# Designing a nanobody against TsaE

The starting design is a 122-residue nanobody that sits against a helix and the neighbouring strands of TsaE, the ATPase subunit of the tRNA threonylcarbamoyltransferase complex, here from 16SrIV. All structures and reported effects are computed predictions, not measurements.

Target sequence: MIKKSNKIINCGTKISNKTSETKKEGFSFMEKIKNNKKYKNKNIIILLEGCVGSGKTIFAKGIGKNLNIKQNINSPTFVLSKIYKTKNRKLYHLDLYRYISSNTEDKTIIFLIEELLENIEKNDIILIESCKDISNLINFWNFKINFIFINEKTRNISLKEKINYE

Starting nanobody: EVQLQASGGGFVQPGGSLRLSCAASGSAINALYMGWFRQAPGKEREFVSAILMVGRGTSYYADSVKGRFTISRDNSKNTVYLQMNSLRAEDTATYYCAPWNPLTGLGDYDYWGQGTQVTVSS

Predicted starting complex, target first:
Amino acid sequence: MIKKSNKIINCGTKISNKTSETKKEGFSFMEKIKNNKKYKNKNIIILLEGCVGSGKTIFAKGIGKNLNIKQNINSPTFVLSKIYKTKNRKLYHLDLYRYISSNTEDKTIIFLIEELLENIEKNDIILIESCKDISNLINFWNFKINFIFINEKTRNISLKEKINYE
Amino acid sequence: EVQLQASGGGFVQPGGSLRLSCAASGSAINALYMGWFRQAPGKEREFVSAILMVGRGTSYYADSVKGRFTISRDNSKNTVYLQMNSLRAEDTATYYCAPWNPLTGLGDYDYWGQGTQVTVSS
């Protein structure tokens, strides 16, 4: 029996020159996930990594639009997280920026994320914003999206997918 | 417009019970954790209890209230409750509800409403 290890696939890079393009990328990303049989009836954990103002929340608004969320999706930086309910799934929008920038212990963050994972339902989406790479803190994630400033208007949006062999 | 309305306070003798309610509206409905906080005159506000608003609803308690207070929720009414038993004079305070941040232990100041007074006195 051949034991496969987890691997990370680079899924490409897009250039966005304005807010509306970044929002479109969020919409398109979510559409592709919804049409992918691999993720049918599964929880999906999405990591959004980038500096403040890099487009993470705008991308999240695109995801929300695709899911028909009518509420205004704003960064939950102060409150840690917000839940958005749709017809058949919930979107959990978390922002770890303030806590990674502070002396909050990694084990406290891991404990809270694991508690959330024990309480979510099939098809739910966990969307986590951070200013740094947290993929080592969270044992299970599906997508990581990096937002890098090119200039005042332009962002580099890179996508990676983690293949979890179990 | 008030997004969090705490109610159910009153006067009670030591050893008595009260049940507080907190109705959420607007963006407060989206909170992942809701908490109860209290502030006595001349003191800083302190954490009392919190609950995860999804799934089984894991509950958290300050050491000073464990075993005496029980937090619960009714998501169909967007409401959180605090059952306070075996009340003591030291529980006298204004009680507030707000979204709770489990990493900092703090409530969201944007939702900090008027609260409800609990007075425990013989």
């Amino acid at each position: 029996m051949i034991k496969k290890s987890n691997k990370i696939i680079n899924c490409g890079t897009k250039i966005s020159n304005k807010t509306s393009e970044t929002k479109k990328e969020g919409f398109s990303f979510m559409e592709k996930i919804k049409n992918n049989k691999k993720y049918k009836n599964k929880n999906i954990i999405i990591l959004l990594e980038g500096c403040v103002g890099s487009g993470k929340t705008i991308f999240a608004k695109g995801i929300g639009k695709n899911l028909n969320i009518k509420q205004n999706i704003n960064s939950p930086t102060f409150v840690l997280s917000k839940i958005y309910k749709t017809k058949n799934r919930k979107l959990y929008h978390l922002d770890l920026y303030r806590y990674i920038s502070s002396n909050t212990e990694d084990k406290t963050i891991i404990f809270l994320i694991e508690e959330l994972l024990e309480n979510i339902e099939k098809n739910d989406i966990i969307l986590i914003e951070s200013c740094k790479d947290i993929s080592n803190l969270i044992n299970f994630w599906n997508f990581k999206i990096n937002f890098i400033f090119i200039n005042e208007k332009t962002r580099n949006i890179s996508l990676k997918e983690k293949i979890n062999y179990e | 417009e008030v997004q969090l309305q705490a109610s159910g306070g009153g006067f009670v003798q030591p050893g008595g019970s009260l049940r507080l309610s907190c109705a959420a509206s607007g963006s407060a409905i989206n909170a992942l954790y809701m908490g109860w906080f209290r502030q006595a005159p001349g003191k800083e506000r302190e954490f009392v209890s919190a609950i995860l608003m999804v799934g089984r609803g894991t509950s958290y308690y300050a050491d000073s209230v464990k075993g005496r207070f029980t937090i619960s929720r009714d998501n169909s009414k967007n409401t959180v409750y605090l059952q306070m038993n075996s009340l003591r004079a030291e529980d006298t305070a204004t009680y507030y509800c707000a979204p709770w941040n489990p990493l900092t232990g703090l409530g969201d100041y944007d939702y900090w409403g008027q609260g409800t007074q609990v007075t425990v006195s013989s």

Numbering runs sequentially along each chain, without an antibody scheme, and every substitution is in the nanobody.

In CDR1, Asn30 pairs backbone to backbone with the target's Ile83, while Leu32 rests on target residues Ser81, Ile83, Tyr92 and Leu116. CDR2 reaches the target's Tyr92, Glu115 and Asn119, and framework Tyr60 also hydrogen-bonds to Glu115. From CDR3, Asn101 bonds to the target's Phe78 backbone and Tyr99, and Leu103 nestles among target residues Leu80, Tyr99, Thr108, Ile109 and Leu112.

## Round 1: V54T + T58P

What happens when CDR2 takes V54T + T58P?

The pair is predicted to boost binding over the starting design and becomes the running best. Threonine is about valine's size but carries a hydroxyl, so Thr54 stays against the target's Tyr92 while adding hydrogen bonds to it and to Lys90. Pro58 still touches the target's Glu115 but gives up the hydrogen bond that Thr58 made. The new bonds or a stiffer loop could account for the gain.

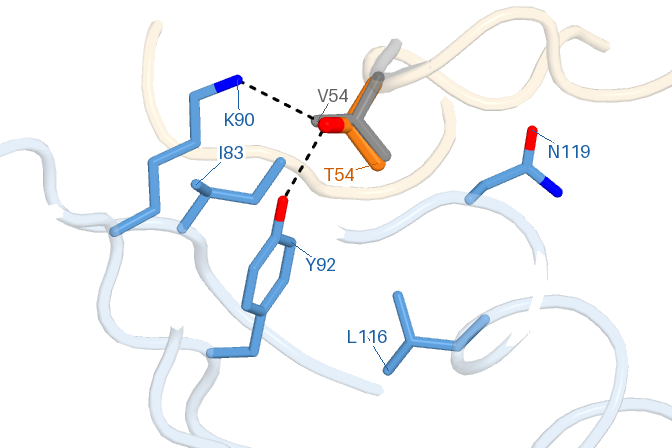
V54T is shown near the target's Lys90 and Tyr92, with the old side chain gray, the new one orange and target residues blue. The close-ups each come from a single predicted structure, whose polar contacts are dashed; the discussion ignores those that don't recur across predictions.

## Round 2: N30L + L52Q + T104F + Y111D

How does the running best respond to N30L + L52Q + T104F + Y111D?

This variant is expected to be a far weaker binder and is dropped. It has no reliable placement on the target, so only the old contacts offer clues. The nanobody's Asn30 lay against target residues Lys82 and Tyr84, and leucine cannot supply its side-chain hydrogen bond to the Ile83 backbone. Leu52 touched the target's Asn119, whereas the nanobody's Thr104 and Tyr111 made little or no contact.

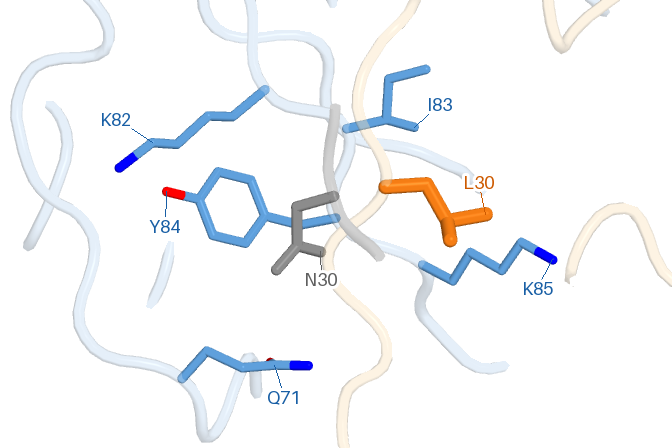
N30L is shown with the target's Gln71, Lys82, Ile83 and Tyr84.

## Round 3: L52N + P102R + L103K + T104D

What follows from L52N + P102R + L103K + T104D?

Binding is predicted to diminish sharply, and the running best stands. The model cannot settle on a bound arrangement. The nanobody's Pro102 and Leu103 had covered the target's Leu80 and Leu112, and three consecutive charges now occupy that stretch of CDR3. Putting lysine in Leu103's largely hydrophobic site is plausibly costly, though no substitution is tested alone.

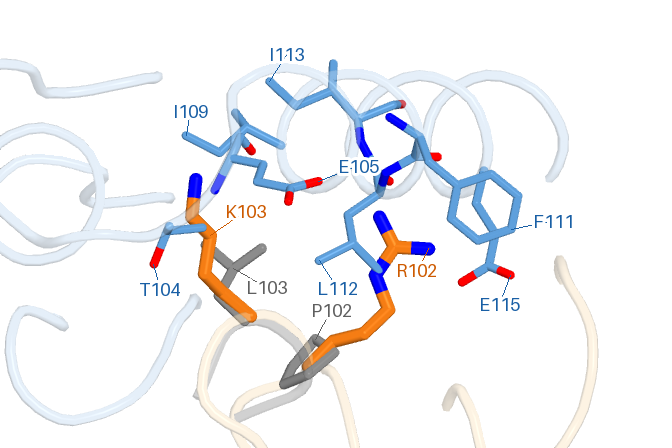
L103K and P102R are overlaid on the earlier design's pose, near the target's Ile109, Leu112 and Glu115.

## Round 4: A31M + P58Y

What do the larger side chains of A31M + P58Y do?

They are predicted to diminish binding, and neither is kept. In CDR1, Ala31 only grazed the target's Ile83, while Met31 leans on Lys82. In CDR2, Tyr58 preserves proline's contact with the target's Glu115 and adds a hydrogen bond to Glu118. These added contacts do not explain the decline, which might reflect the loss of proline's rigidity.

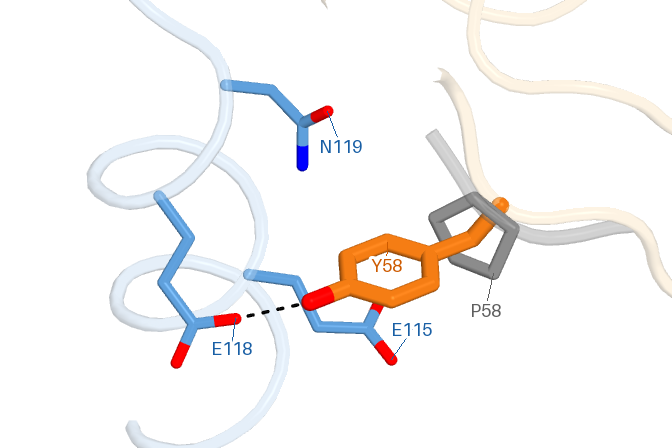
P58Y is shown beside the target's Glu115, Glu118 and Asn119.

## Round 5: Y33R + G55S + R56L + P102I

Where does Y33R + G55S + R56L + P102I leave the design?

A much weaker binder is expected, so all four are discarded. No convincing complex emerges. In the running best, Tyr33 of CDR1 hydrogen-bonds to the target's Glu115, Gly55 and Arg56 lie by its Asn119, and Pro102 meets its Leu80 and Leu112. Arginine could in principle pair with Glu115, but losing an aromatic ring, a flexible glycine and a rigid proline together may reshape the loops.

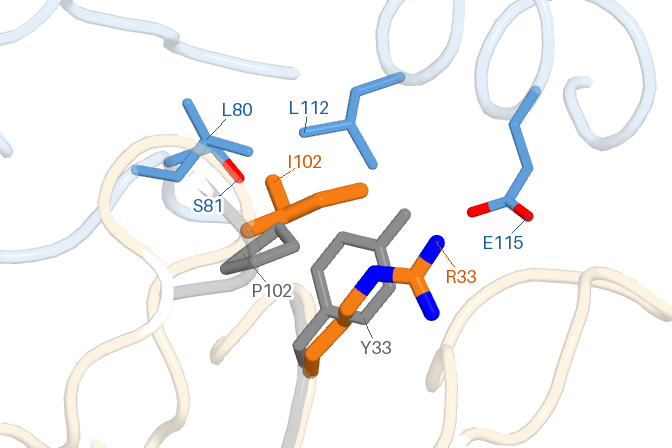
P102I and Y33R are superimposed on the earlier design's pose, with the target's Leu80, Leu112 and Glu115.

## Round 6: A31T + P102R

How does A31T + P102R compare with the running best?

It is expected to be a stronger binder, and both substitutions carry forward. Arg102 gives up proline's contact with the target's Leu80, but its long chain still lies on Leu112 and its charged tip forms a salt bridge with Glu115. Thr31, like alanine, only brushes the target's Ile83. Elsewhere, Leu32 gains contact with the target's Lys82, and Thr54 loses its bond to Lys90.

The salt bridge is the likeliest source of the gain. P102R also appeared in round 3, which suggests that the loss there involved its companions.

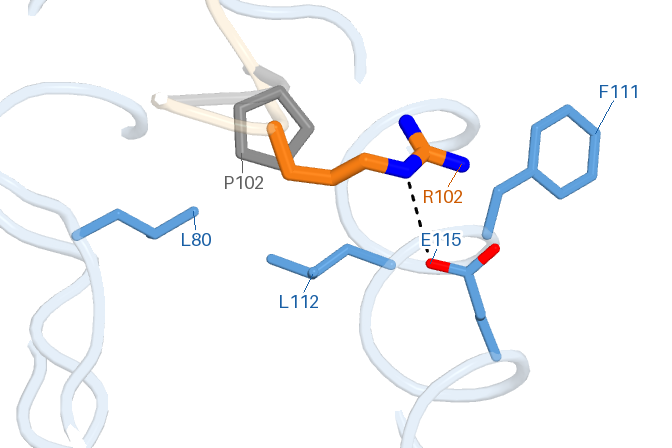
P102R is shown with the target's Leu80, Phe111, Leu112 and Glu115.

## Round 7: L32I + Y33N + N101T + D108T

What is the effect of L32I + Y33N + N101T + D108T?

The set is predicted to diminish binding greatly and is left behind, with no dependable pose to inspect. All four original residues touched the target: Leu32 along Ser81 to Ile83 and at Tyr92, Tyr33 at Leu112 and Glu115, Asn101 at Leu80 and Tyr99, and Asp108 at Val79. Asparagine probably lacks tyrosine's reach, and isoleucine and threonine branch close to the backbone, which may spoil the fit.

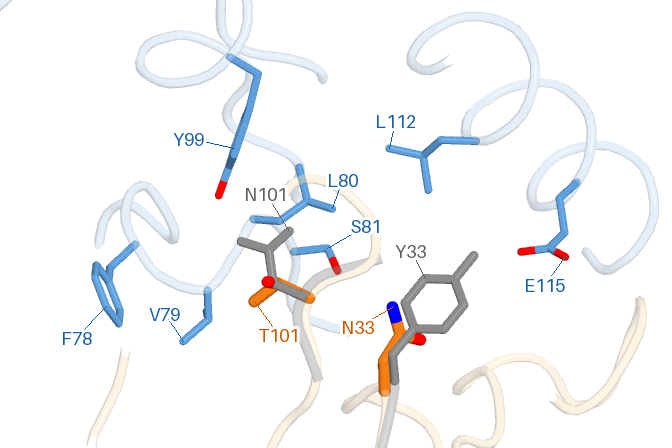
N101T and Y33N are placed on the earlier design's pose, near the target's Leu80, Tyr99, Leu112 and Glu115.

## Round 8: N30R + R56D + G57T + N101V

How does the nanobody fare with N30R + R56D + G57T + N101V?

Expected binding is far weaker, and the running best is unchanged. The variant's position on the target is uncertain. Valine cannot make Asn101's side-chain hydrogen bond to the target's Tyr99, and Arg30 brings positive charge near the target's Lys82. Arg56 and Gly57 both lay by the target's Asn119, where the charge reversal or added bulk could also matter.

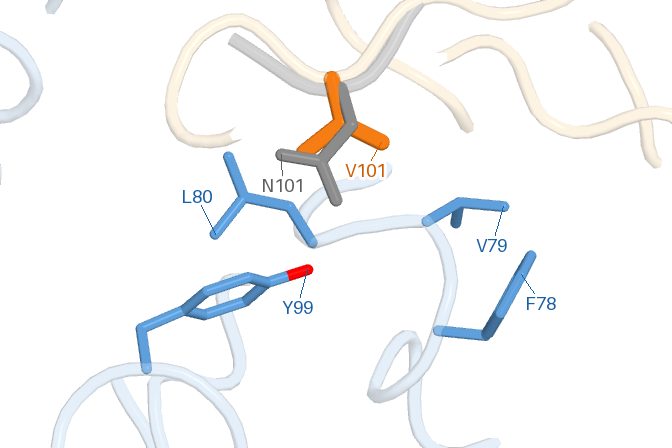
N101V is overlaid on the earlier design's pose, beside the target's Phe78, Val79, Leu80 and Tyr99.

## Round 9: P58H + R102W

What comes of the aromatic rings in P58H + R102W?

A steep drop in binding is predicted, and the pair is set aside. No trustworthy binding mode is found. Tryptophan is hydrophobic enough for the target's Leu112 but cannot replace Arg102's salt bridge to Glu115. Histidine removes the proline that rested on the target's Glu115 and Asn119, so both substitutions may disturb the same helix face.

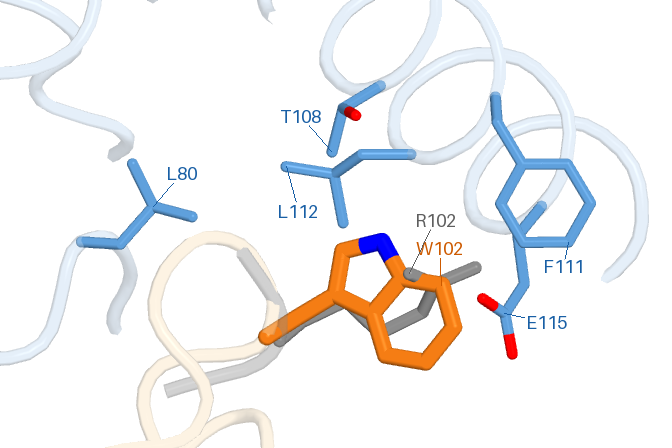
R102W is shown with the target's Leu80, Phe111, Leu112 and Glu115.

## Round 10: N30I + R56V + P58S + N101L

What does N30I + R56V + P58S + N101L mean for binding?

The result is expected to be a much weaker binder and is not retained. Its docking is unresolved. Hydrophobic replacements for Asn30 and Asn101 cannot offer their side-chain hydrogen bonds to the target's Ile83 backbone and Tyr99. Arg56 bonded to the target's Asn119 through its backbone, which valine could still do, although losing Pro58 may loosen that loop.

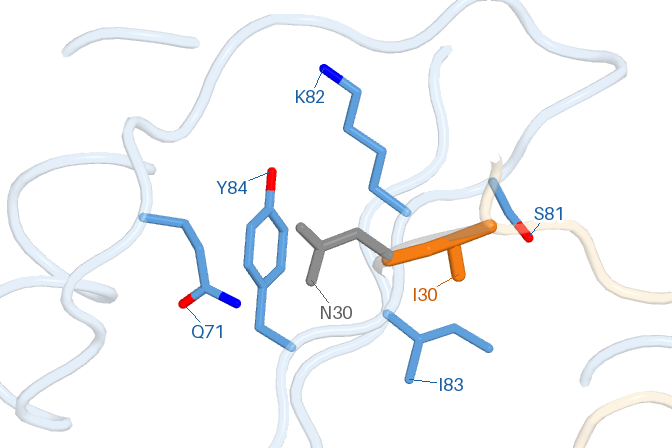
N30I is shown near the target's Gln71, Lys82, Ile83 and Tyr84.

## Round 11: Y33F + R102P + L103V + L106R

How does Y33F + R102P + L103V + L106R turn out?

It is predicted to diminish binding, so the running best stays. Phe33 still touches the target's Leu112 but lacks the hydroxyl that bonded to Glu115. Pro102 regains the target's Leu80 at the cost of the Glu115 salt bridge, and Pro58 also slips off Glu115. The shorter Val103 keeps the target's Tyr99 and Thr108 but no longer reaches Leu80, Ile109 or Leu112.

Position 106 makes no lasting contact either way. A new salt bridge from Arg56 to the target's Glu118 apparently cannot offset the losses.

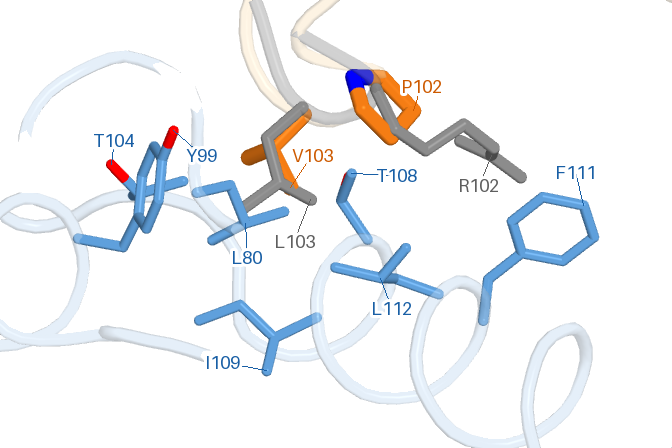
L103V and R102P are shown with the target's Leu80, Tyr99, Thr108, Ile109 and Leu112.

## Round 12: N30Y + L52I

What difference does N30Y + L52I make?

A far weaker binder is expected, and both substitutions are dropped. Tyr30 keeps the backbone pairing with the target's Ile83 and the contacts with Lys82 and Tyr84. It loses asparagine's additional bond to the Ile83 backbone but gains one to Gln71. Ile52 only skims the target's Leu116 and Asn119, where leucine sat against Asn119. Pro58 also leaves Asn119, while the Gly57 backbone bonds to it. These modest shifts do not readily explain so large a decline.

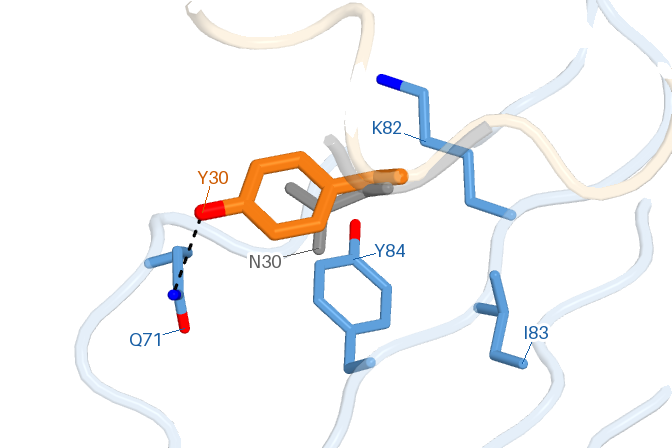
N30Y is shown beside the target's Gln71, Lys82, Ile83 and Tyr84.

## Round 13: N101G + R102A + L103P + D108K

What happens when CDR3 takes N101G + R102A + L103P + D108K?

These substitutions are predicted to diminish binding severely, and none is adopted. The model offers no firm placement. Glycine and alanine remove the side chains that bonded to the target's Tyr99 and Glu115, and proline is unlikely to fill Leu103's site. Lys108 also reverses a charge beside the target's Val79, so several losses may compound.

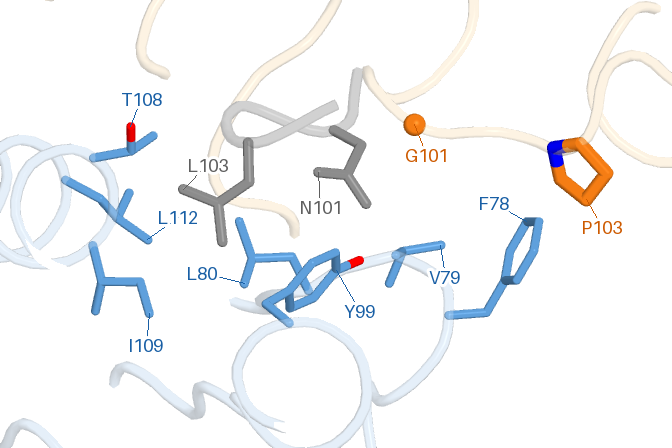
L103P and N101G are superimposed on the earlier design's pose, near the target's Leu80, Tyr99, Ile109 and Leu112.

## Round 14: N30D + L106R + G107I + Y109W

Where does N30D + L106R + G107I + Y109W leave the design?

The combination is predicted to boost binding and becomes the running best. Asp30 keeps the backbone pairing with the target's Ile83 and the contact with Tyr84. It trades the Lys82 contact and the additional Ile83 bond for a hydrogen bond to Gln71. In CDR3, the broad ring of Trp109 reaches the target's Val79 and Lys82, where tyrosine had no stable contact.

Arg106 and Ile107 stay off the target, but the nanobody's unchanged Asp108 now touches Leu80 and bonds to the backbone of Leu80 and Ser81. The loop may sit more snugly along this stretch, though credit cannot be divided among the four.

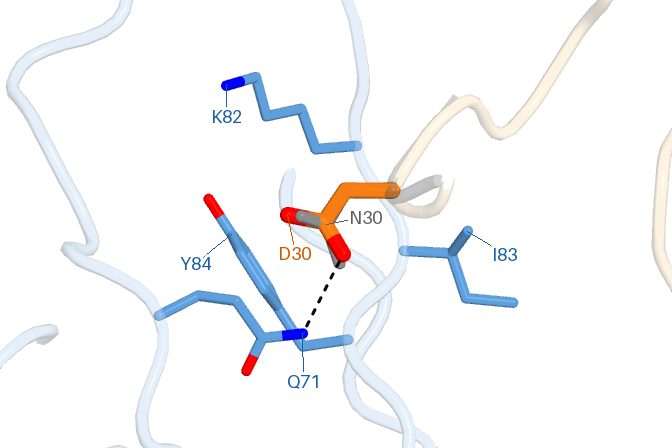
N30D is shown with the target's Gln71, Lys82, Ile83 and Tyr84.

## Round 15: R56N + P58Y + N101S + L103I

What follows from R56N + P58Y + N101S + L103I?

This variant is expected to bind far more weakly and is discarded. No credible bound structure results. Serine may be too short to reproduce Asn101's bond to the target's Tyr99, and isoleucine, though as hydrophobic as Leu103, has a different shape. The CDR2 substitutions also alter residues lying against the target's Glu115 and Asn119, so the cause remains open.

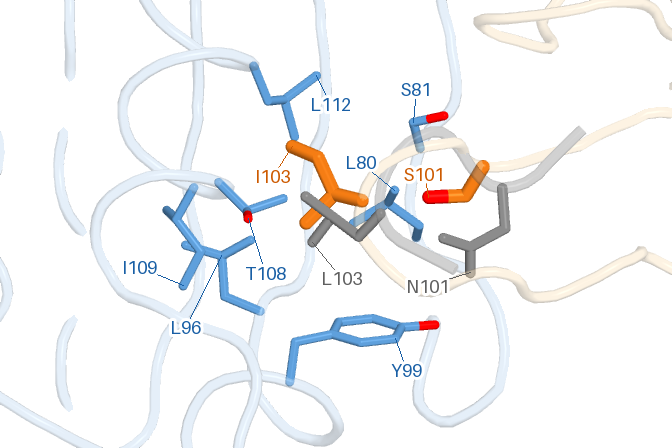
L103I and N101S are placed on the earlier design's pose, with the target's Leu80, Tyr99, Ile109 and Leu112.

## The resulting design

The best design overall comes from round 14 and carries N30D + A31T + V54T + T58P + P102R + L106R + G107I + Y109W. Its interface is modelled with confidence, and it is expected to be a far stronger binder than the start.

Final nanobody: EVQLQASGGGFVQPGGSLRLSCAASGSAIDTLYMGWFRQAPGKEREFVSAILMTGRGPSYYADSVKGRFTISRDNSKNTVYLQMNSLRAEDTATYYCAPWNRLTGRIDWDYWGQGTQVTVSS

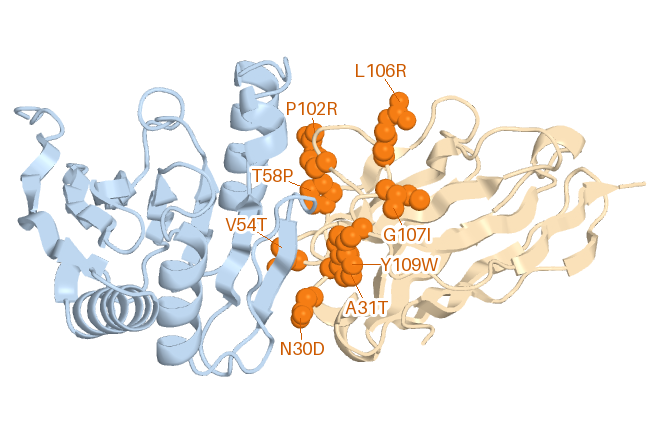
The whole final complex is shown with the target pale blue, the nanobody pale orange and the side chains that differ from the start as orange spheres.

## What does this target want from a binder?

The predictions favor leucine at nanobody position 103, covering the target's Leu80, Tyr99, Ile109 and Leu112, with Asn101 alongside to hydrogen-bond to Tyr99. Around the target's Glu115, they favor hydroxyls from Tyr33 and Tyr60 and a positive charge from Arg102. In CDR2, they favor Thr54 bonding to the target's Tyr92, with Leu52, Pro58 and the loop backbone against Asn119.

Along the target's Val79 to Tyr84, the preferred design combines backbone pairing from a small polar residue at position 30, hydrophobic contact from Leu32, hydrogen bonds from Asp108 and a large ring at position 109.

The predictions argue against replacing Asn101 or Leu103, removing partners of the target's Glu115, or putting bulky or hydrophobic residues at position 30. Added contacts do not guarantee a predicted gain. Because every substitution came with others, these preferences are inferences from combinations.